Mutating an antibody Fv against a bacterial DUF4102 domain-containing protein

The target, a DUF4102 domain-containing protein (residues unprefixed): MLTDIQIRQAKGNGKAQRLWDERGLYLEVTPPGGKVWRFKYRMNGKEKRIGFGRYPDVPLALARERREEARKLLAAGVDPSVQRQAQKAATEAI

The starting Fv (heavy chain H:, light chain L:, each numbered sequentially): VH: EVQLVESGGGLVQPGGSLRLSCAASGFTLLYYRMHWVRQAPGKGLEWVASIHHLKGKTYYADSVKGRFTISADTSKNTAYLQMNSLRAEDTAVYYCARALFFNTLDYWGQGTLVTVSS VL: DIQMTQSPSSLSASVGDRVTITCRASQSIYIALAWYQQKPGKAPKLLIYSASILYSGVPSRFSGSRSGTDFTLTISSLQPEDFATYYCQQHGIIPFTFGQGTKVEIK

Modelled complex:
């Protein structure tokens, strides 16, 4: 499980890095050191990802809530990425 | 426990102004999109406005665009609806509601009544 | 704008009845449909979101389904506390629009 200390101490090293939490949630540390929440999942035999926003605007606890919301969609057979697109003019990914 | 408490409703003359407040507790308002939804007496629900705090984006129903302004003070964990140039058809109970990441309104306040009458 | 046409506008039913309420979207909203319950003088409460996902704490007698742009709320065995007005709402595209409501009354 990922901790707040690990997130704060993570730095860019010129390569993309993934710091894994559980059940598909990870923090992507970009080459320059930006931090973006991702949720990795499989749908119809394909690997997919959806973004949950940037750290620190989205802290660990909120990223985990968003993971659980997306996992409920998956359990119901709904692709979170397709659900996100249905939200066109209403919202944009953080 | 998550709670939303609206305040600031009352009786106002046509053309007047009111500011509604929505005090949030049990969650950090900055992290959620907030919505105002109204219900005229004996009528159905109508979406009024939304705010995406982190992006600084606001959205309005056509019926209120140019007259209403949604805002928030994240340090007070409170959302606001400034209502100007009020009309009789704005008479309603105004609810604030919290949206989940995929836009369902999972928590609603109890509402505050706005009456616009001469 | 996406119109949500809800039917019936009202119905009378007895405790224990199976109740079905329908909602049709004027264009595709995929599964971005929520159902709310509202009692007089109270705020709406979320029952179902994304067409079929039961919100936490909502009794299992409530269920939702989709066929294309037609959405259904079902109460399998109506209870005394279920007499209320029910609203559908599309939550995909601004402006978010609600059905006109269905009042469920005691027969």
């Amino acid at each position: 499980m990922l901790t707040d200390i690990q997130i704060r101490q993570a730095k860019g090293n010129g390569k993309a890095q993934r710091l894994w939490d559980e059940r598909g949630l990870y923090l992507e540390v970009t080459p320059p050191g930006g931090k973006v929440w991702r949720f990795k999942y499989r749908m119809n035999g394909k690997e997919k990802r959806i973004g949950f926003g940037r750290y620190p605007d989205v802290p660990l606890a909120l990223a985990r809530e968003r993971r659980e919301e997306a996992r409920k969609l998956l359990a119901a057979g709904v692709d979170p990425s397709v659900q996100r697109q249905a939200q066109k003019a209403a919202t944009e990914a953080i | 426990e998550v709670q939303l408490v609206e305040s600031g409703g009352g009786l106002v003359q046509p053309g007047g102004s009111l500011r509604l407040s929505c005090a949030a507790s049990g969650f950090t308002l900055l992290y959620y999109r907030m919505h105002w939804v109204r219900q005229a007496p004996g009528k159905g629900l109508e979406w009024v406005a939304s705010i995406h705090h982190l992006k600084g984006k606001t959205y309005y129903a056509d019926s209120v665009k140019g007259r209403f302004t949604i805002s928030a003070d994240t340090s007070k964990n409170t959302a606001y609806l400034q209502m100007n140039s009020l009309r009789a058809e704005d008479t309603a109970v105004y609810y604030c509601a919290r949206a989940l990441f995929f836009n369902t309104l999972d928590y609603w306040g109890q509402g505050t009544l706005v009456t616009v009458s001469s | 704008d996406i119109q949500m046409t809800q039917s019936p506008s009202s119905l009378s039913a007895s405790v224990g009845d199976r109740v079905t309420i329908t909602c049709r979207a004027s264009q595709s909203i995929y599964i971005a449909l929520a159902w709310y319950q509202q009692k007089p003088g109270k705020a709406p409460k979320l029952l179902i979101y994304s067409a079929s996902i039961l919100y936490s704490g909502v009794p299992s007698r409530f269920s939702g389904s989709r066929s294309g742009t037609d959405f259904t709320l079902t109460i399998s065995s109506l209870q005394p506390e279920d007499f209320a007005t029910y609203y559908c709402q599309q939550h995909g595209i601004i402006p978010f629009t609600f059905g006109q409501g269905t009042k469920v009354e005691i027969k």

All structures and binding changes below were predicted by computation rather than observed.

Mutant 1. Predicted affinity for H:F101I + L:I31L fell sharply. In CDR-H3, H:F101 had packed against F52, R66 and R84, with its backbone hydrogen-bonded to E69, while L:I31 in CDR-L1 had touched V78. The mutant could not be placed reliably on the target. Losing the flat aromatic ring was a plausible cause, though the mutations were not separated.

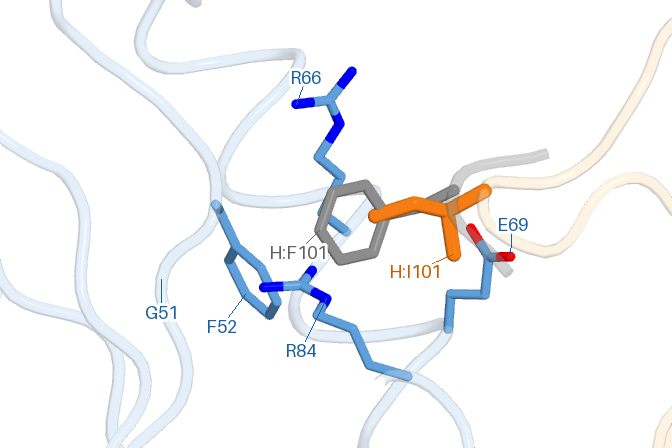
H:F101I near G51, F52, R66, E69 and R84, with the old side chain gray, the new one orange and target residues blue. In every panel, a dashed line is a polar contact in that particular model; the text follows the consensus of the predictions, so the two can differ.

Mutant 2. Under L:I94L, the modelled interface became stronger. The CDR-L3 isoleucine had only grazed A90, whereas leucine packed against the target's own I94, perhaps because its different branching gave a better reach. This mutant became the current lead.

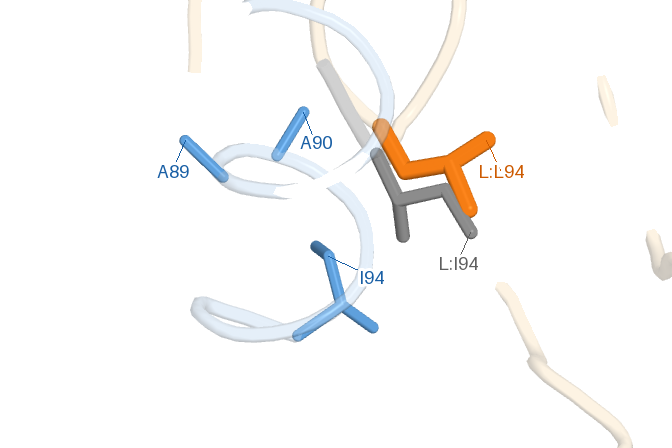
L:I94L near the target's A89, A90 and I94.

Mutant 3. For H:F101E + H:F102L + L:Y30V + L:I53Q, predicted binding moved steeply downward. H:F102 had nestled among I50, E69, A70, L73, P80 and Q83, L:Y30 had touched V82, and L:I53 had covered L73 and A76. With three rings removed and a hydrophobic contact made polar, no dependable pose emerged, and no single mutation could be blamed.

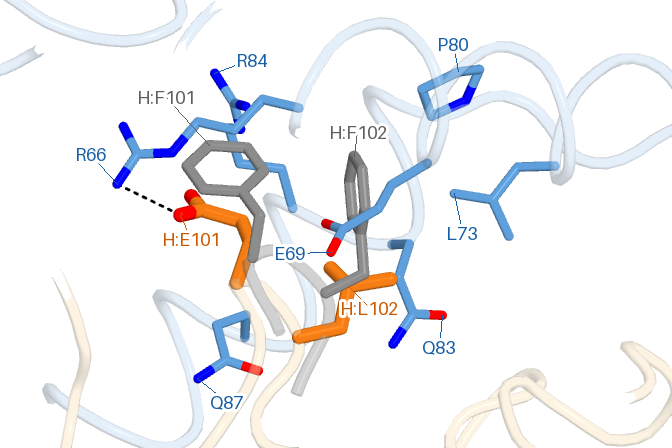
H:F102L and H:F101E near R66, E69, L73, P80, Q83, R84 and Q87.

Mutant 4. Introducing H:F101L + L:A32T greatly lowered predicted affinity, again leaving the binding mode unresolved. Since L:A32 had scarcely reached Q83, suspicion fell on H:F101L. Leucine is hydrophobic but lacks a ring face to lay against F52 and the two arginines.

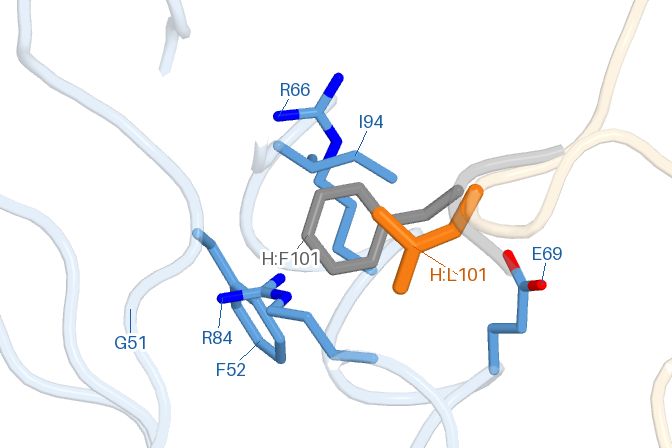
H:F101L near the target's G51, F52, R66, E69, R84 and I94.

Mutant 5. Given L:I31L + L:I53V, the Fv was expected to surpass the current lead, and both mutations were kept. L:L31 retained V78 but gave up a contact with Q83. In CDR-L2, the smaller L:V53 still covered L73 and A76, and framework residue L:Y49 now joined it on L73. The tolerance of L:I31L here pointed to H:F101I as the problem in mutant 1.

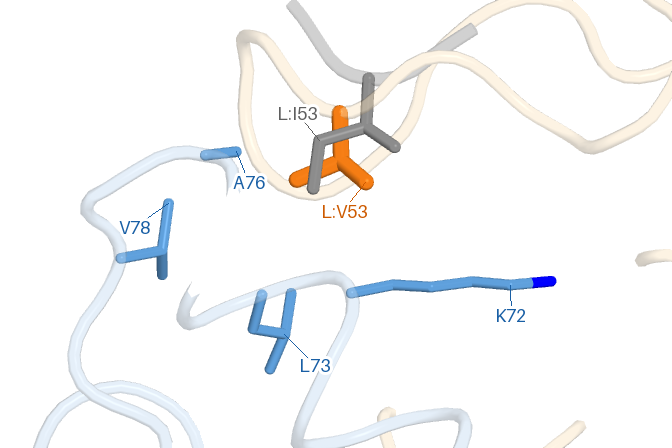
L:I53V near K72, L73, A76 and V78.

Mutant 6. Predicted affinity for H:F101D + L:L31S + L:V53K + L:G92T dropped far below the current lead's, and no credible pose was found. L:G92 had merely skirted A86, Q87 and A90, but the other mutations put polar or charged groups into hydrophobic contacts. Aspartate at H:101 might also have been repelled by E69.

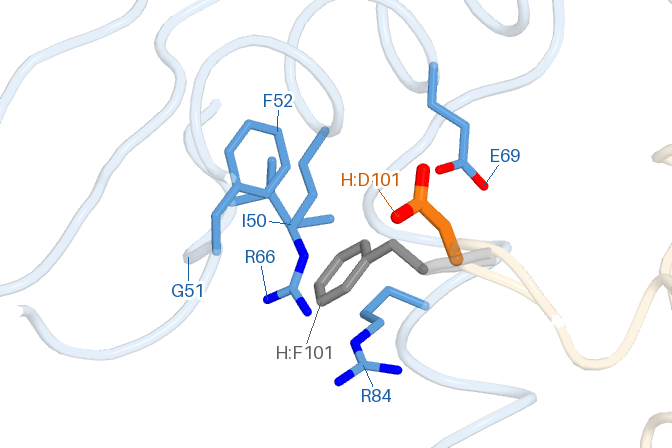
H:F101D laid onto the earlier design's pose, near I50, G51, F52, R66, E69 and R84.

Mutant 7. With L:L94H, the computed interface became weaker. Both leucine and histidine only brushed A90 in these models, so local contacts did not explain the loss. Elsewhere, H:Y31 gained a backbone hydrogen bond to R66, but L:V53 left A76 and H:K55 approached the like-charged R84.

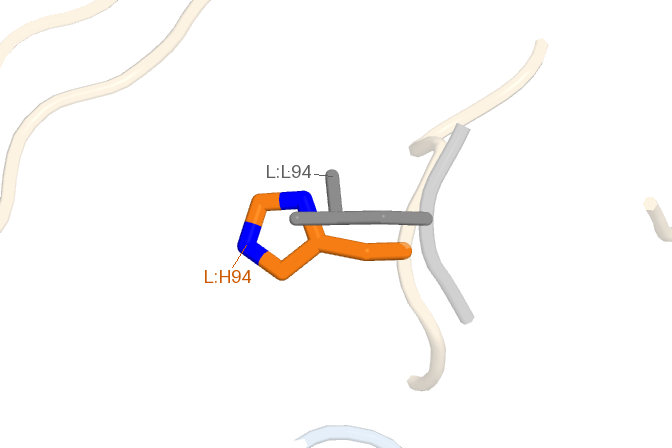
L:L94H, with no target residue close enough to draw.

Mutant 8. L:A32Q shifted predicted binding upward and gave the new current lead. Alanine in this CDR-L1 position had hardly touched Q83. Glutamine hydrogen-bonded to both its backbone and side chain and packed against Q83 and A86. L:S50 and the L:L31 backbone also bonded to Q83, although L:V53 lost A76. A longer side chain able to donate and accept hydrogen bonds apparently suited this polar helix surface.

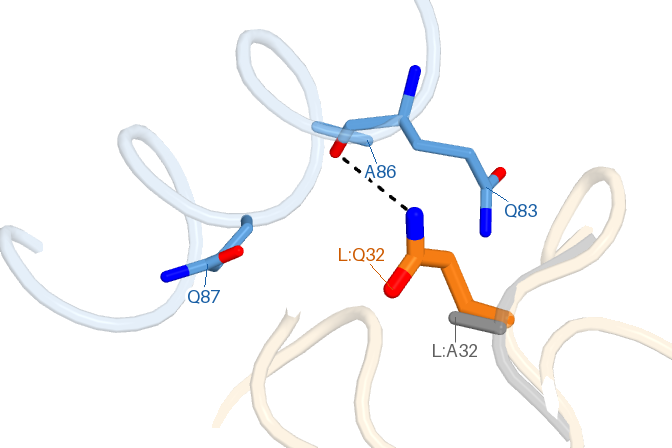
L:A32Q near Q83, A86 and Q87.

Mutant 9. Introducing L:Y30T reduced predicted affinity. Tyrosine had rested on V82 and Q83, whereas threonine only grazed A86. L:V53 regained A76, but L:L31 and L:Q32 each lost a hydrogen bond to Q83, suggesting that the ring had helped position CDR-L1.

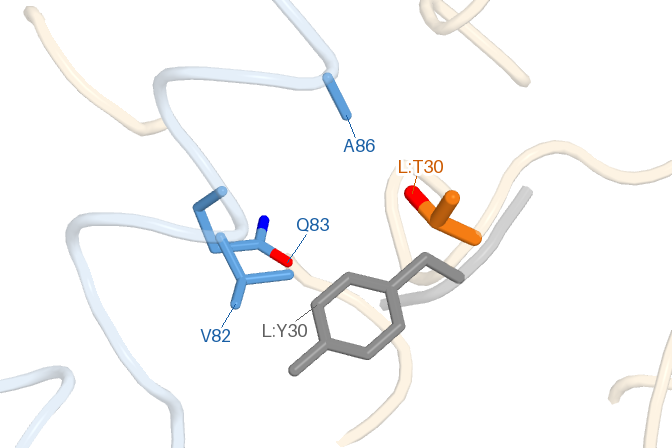
L:Y30T near V82, Q83 and A86.

Mutant 10. H:G56N was expected to roughly equal the current lead and was not kept. Neither residue at this CDR-H2 position contacted the target consistently. L:L94 picked up packing against the target's I94, with no evident benefit.

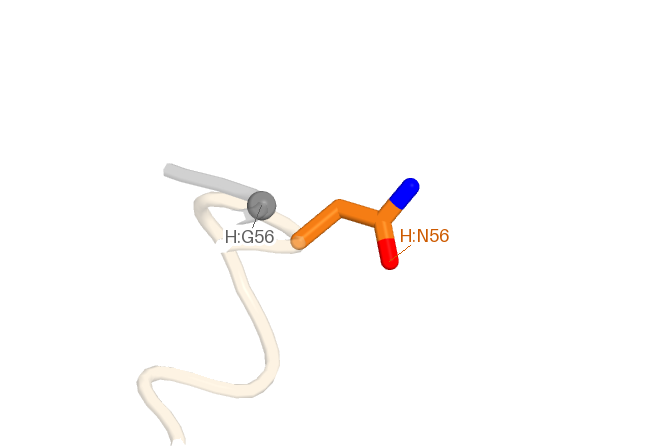
H:G56N, with no target residue within drawing range.

Mutant 11. Predicted affinity for H:L100T stayed about the same, so the current lead stood. The shorter threonine gave up most of leucine's packing on E69, and H:F102 lost its backbone bond to that residue, while L:V53 recovered A76. Leucine thus seemed dispensable at this CDR-H3 position.

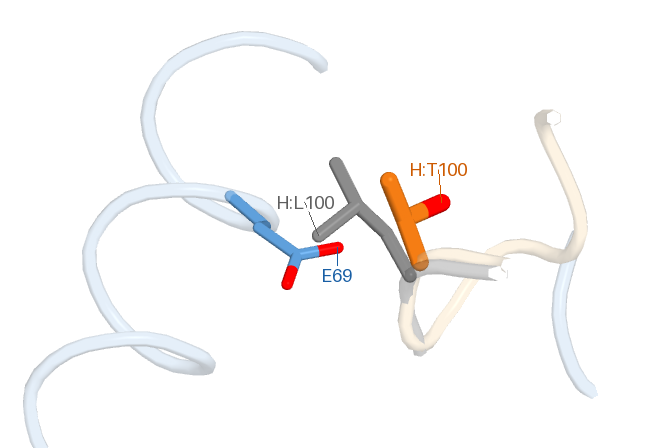
H:L100T beside E69.

Mutant 12. Under L:S52F, the modelled interface became neither stronger nor weaker, and the mutation was set aside. Serine in CDR-L2 had lain at the edge of A76 and V78. Phenylalanine packed on V78, and L:L94 met the target's I94, but the added hydrophobic contact brought no clear gain.

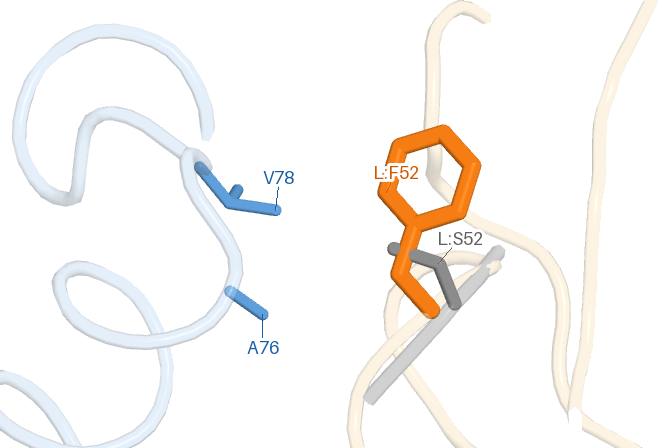
L:S52F near A76 and V78.

Mutant 13. For H:F102R, predicted binding turned sharply downward. Phenylalanine had filled a pocket formed by the strand residue I50 and the helical residues E69, A70, L73, P80, Q83 and R84. With arginine, the model found no trustworthy pose. Burying a charge in this partly hydrophobic pocket was probably too costly, even with E69 nearby.

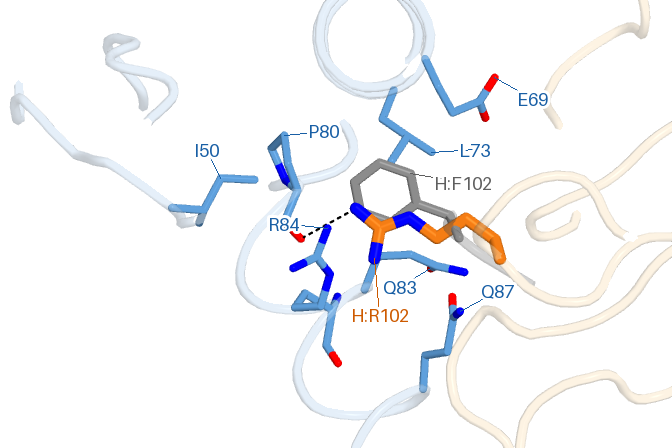
H:F102R near I50, E69, L73, P80, Q83, R84 and Q87.

Mutant 14. Introducing H:Y32A + L:L31K cut predicted affinity severely. Alanine in CDR-H1 lost tyrosine's hydrogen bond to E65 and made no lasting contact. Lysine kept the V78 and Q83 contacts and added a bond to the G77 backbone, which made H:Y32A the likelier, though unproven, cause. Elsewhere, contacts were traded, with H:L54 leaving D57 and L:Q32 losing a bond to Q83.

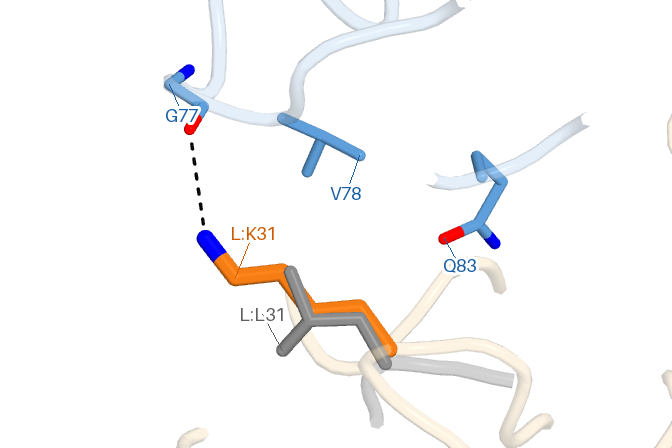
L:L31K near G77, V78 and Q83.

Mutant 15. Given H:Y31H + H:Y59I + H:F102Y + H:N103R, the Fv was expected to fall short of the current lead. H:H31 kept P59 and L62, and it, H:Y102 and H:R103 all made new hydrogen bonds. However, H:I59 lost T91, H:Y102 no longer reached I50, and H:R103 left Q87 for R84, Q85 and A86. H:L100, H:F101 and H:Y102 each lost an interaction with E69. The new bonds apparently did not repay these losses.

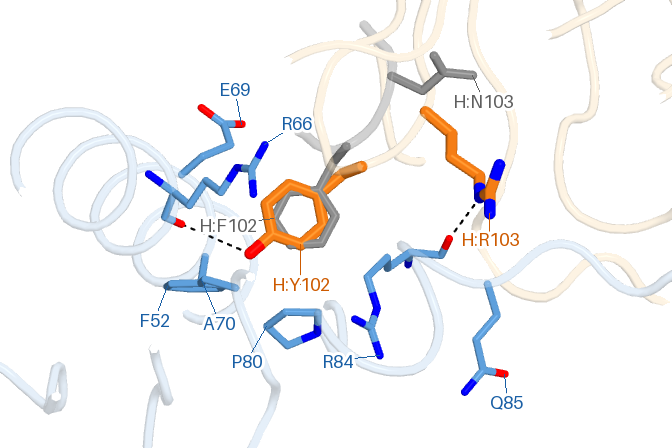
H:F102Y and H:N103R near F52, R66, E69, A70, P80, R84 and Q85.

Mutant 16. Predicted affinity for H:F102L went down steeply. Leucine packed only on L73 and Q83, losing I50, E69, A70, P80 and R84, and its backbone bond moved from E69 to Q87. Hydrophobicity alone seemed insufficient, as the pocket appeared to need the ring's size and shape.

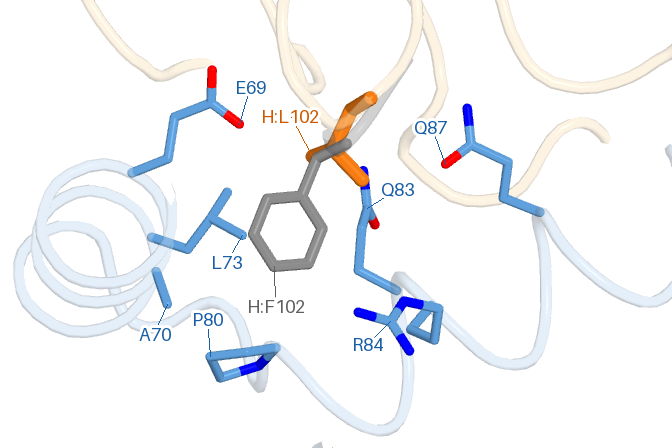
H:F102L near E69, A70, L73, P80, Q83, R84 and Q87.

Mutant 17. Under H:R33D + H:L54M + H:L100T + L:G92L, the predicted interface became stronger, and all four mutations were kept. H:D33 made no steady contact but removed a positive charge near R84. H:M54 packed on V58 where leucine had touched D57, and H:T100 again only grazed E69. In CDR-L3, L:L92 packed along A86, Q87 and A90, which glycine could barely reach, and L:I93 gained the target's I94. Reduced repulsion and added packing plausibly outweighed the contacts lost by H:F102 and L:Y30, but no mutation could be credited individually.

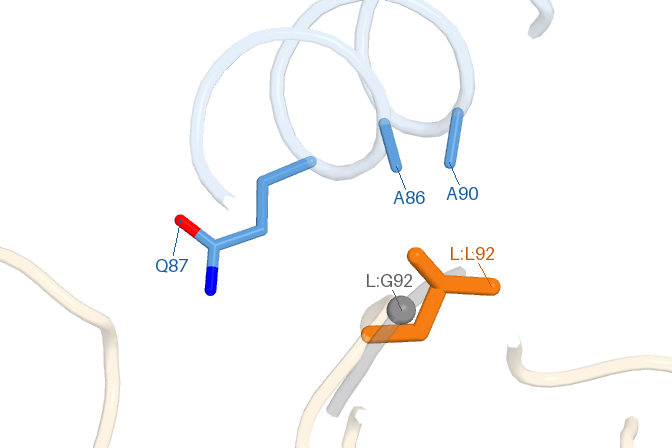
L:G92L near A86, Q87 and A90.

Mutant 17 was the best design overall and was predicted to bind far better than the starting Fv. It carried H:R33D + H:L54M + H:L100T + L:I31L + L:A32Q + L:I53V + L:G92L + L:I94L.

Its sequence: VH: EVQLVESGGGLVQPGGSLRLSCAASGFTLLYYDMHWVRQAPGKGLEWVASIHHMKGKTYYADSVKGRFTISADTSKNTAYLQMNSLRAEDTAVYYCARATFFNTLDYWGQGTLVTVSS VL: DIQMTQSPSSLSASVGDRVTITCRASQSIYLQLAWYQQKPGKAPKLLIYSASVLYSGVPSRFSGSRSGTDFTLTISSLQPEDFATYYCQQHLILPFTFGQGTKVEIK

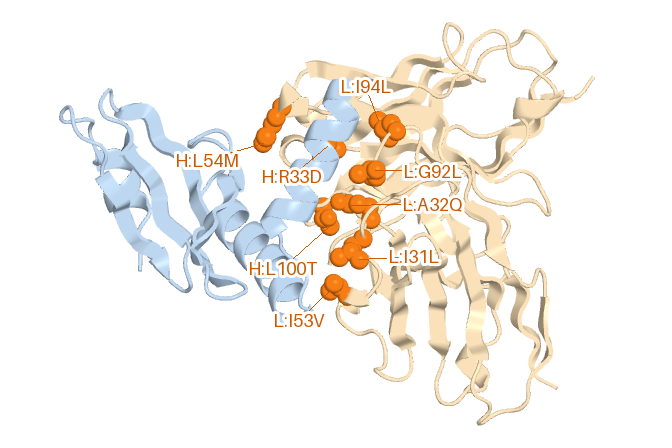
The final complex, with the target pale blue, the Fv pale orange and side chains differing from the start as orange spheres.

Against this target, the predictions favored two central phenylalanines: H:F101 against F52, R66 and R84, and H:F102 among I50, E69, A70, L73 and P80. Around them, they favored tyrosines at H:32, bonding to E65, and at L:30, along with a glutamine at L:32 bonding to the helix at Q83 and Q87. The best design also placed H:Y31 on P59 and L62, aliphatic side chains at L:31 and L:53 on V78 and A76, and leucines at L:92 and L:94 toward the target's C-terminal end.

The predictions argued against aliphatic or charged replacements at H:102 and, always in combined mutants, at H:101. Histidine at L:94 and threonine at L:30 were also disfavored, as was, more tentatively, positive charge near R84. The mutations tried at H:56, H:100 and L:52 made little difference on their own.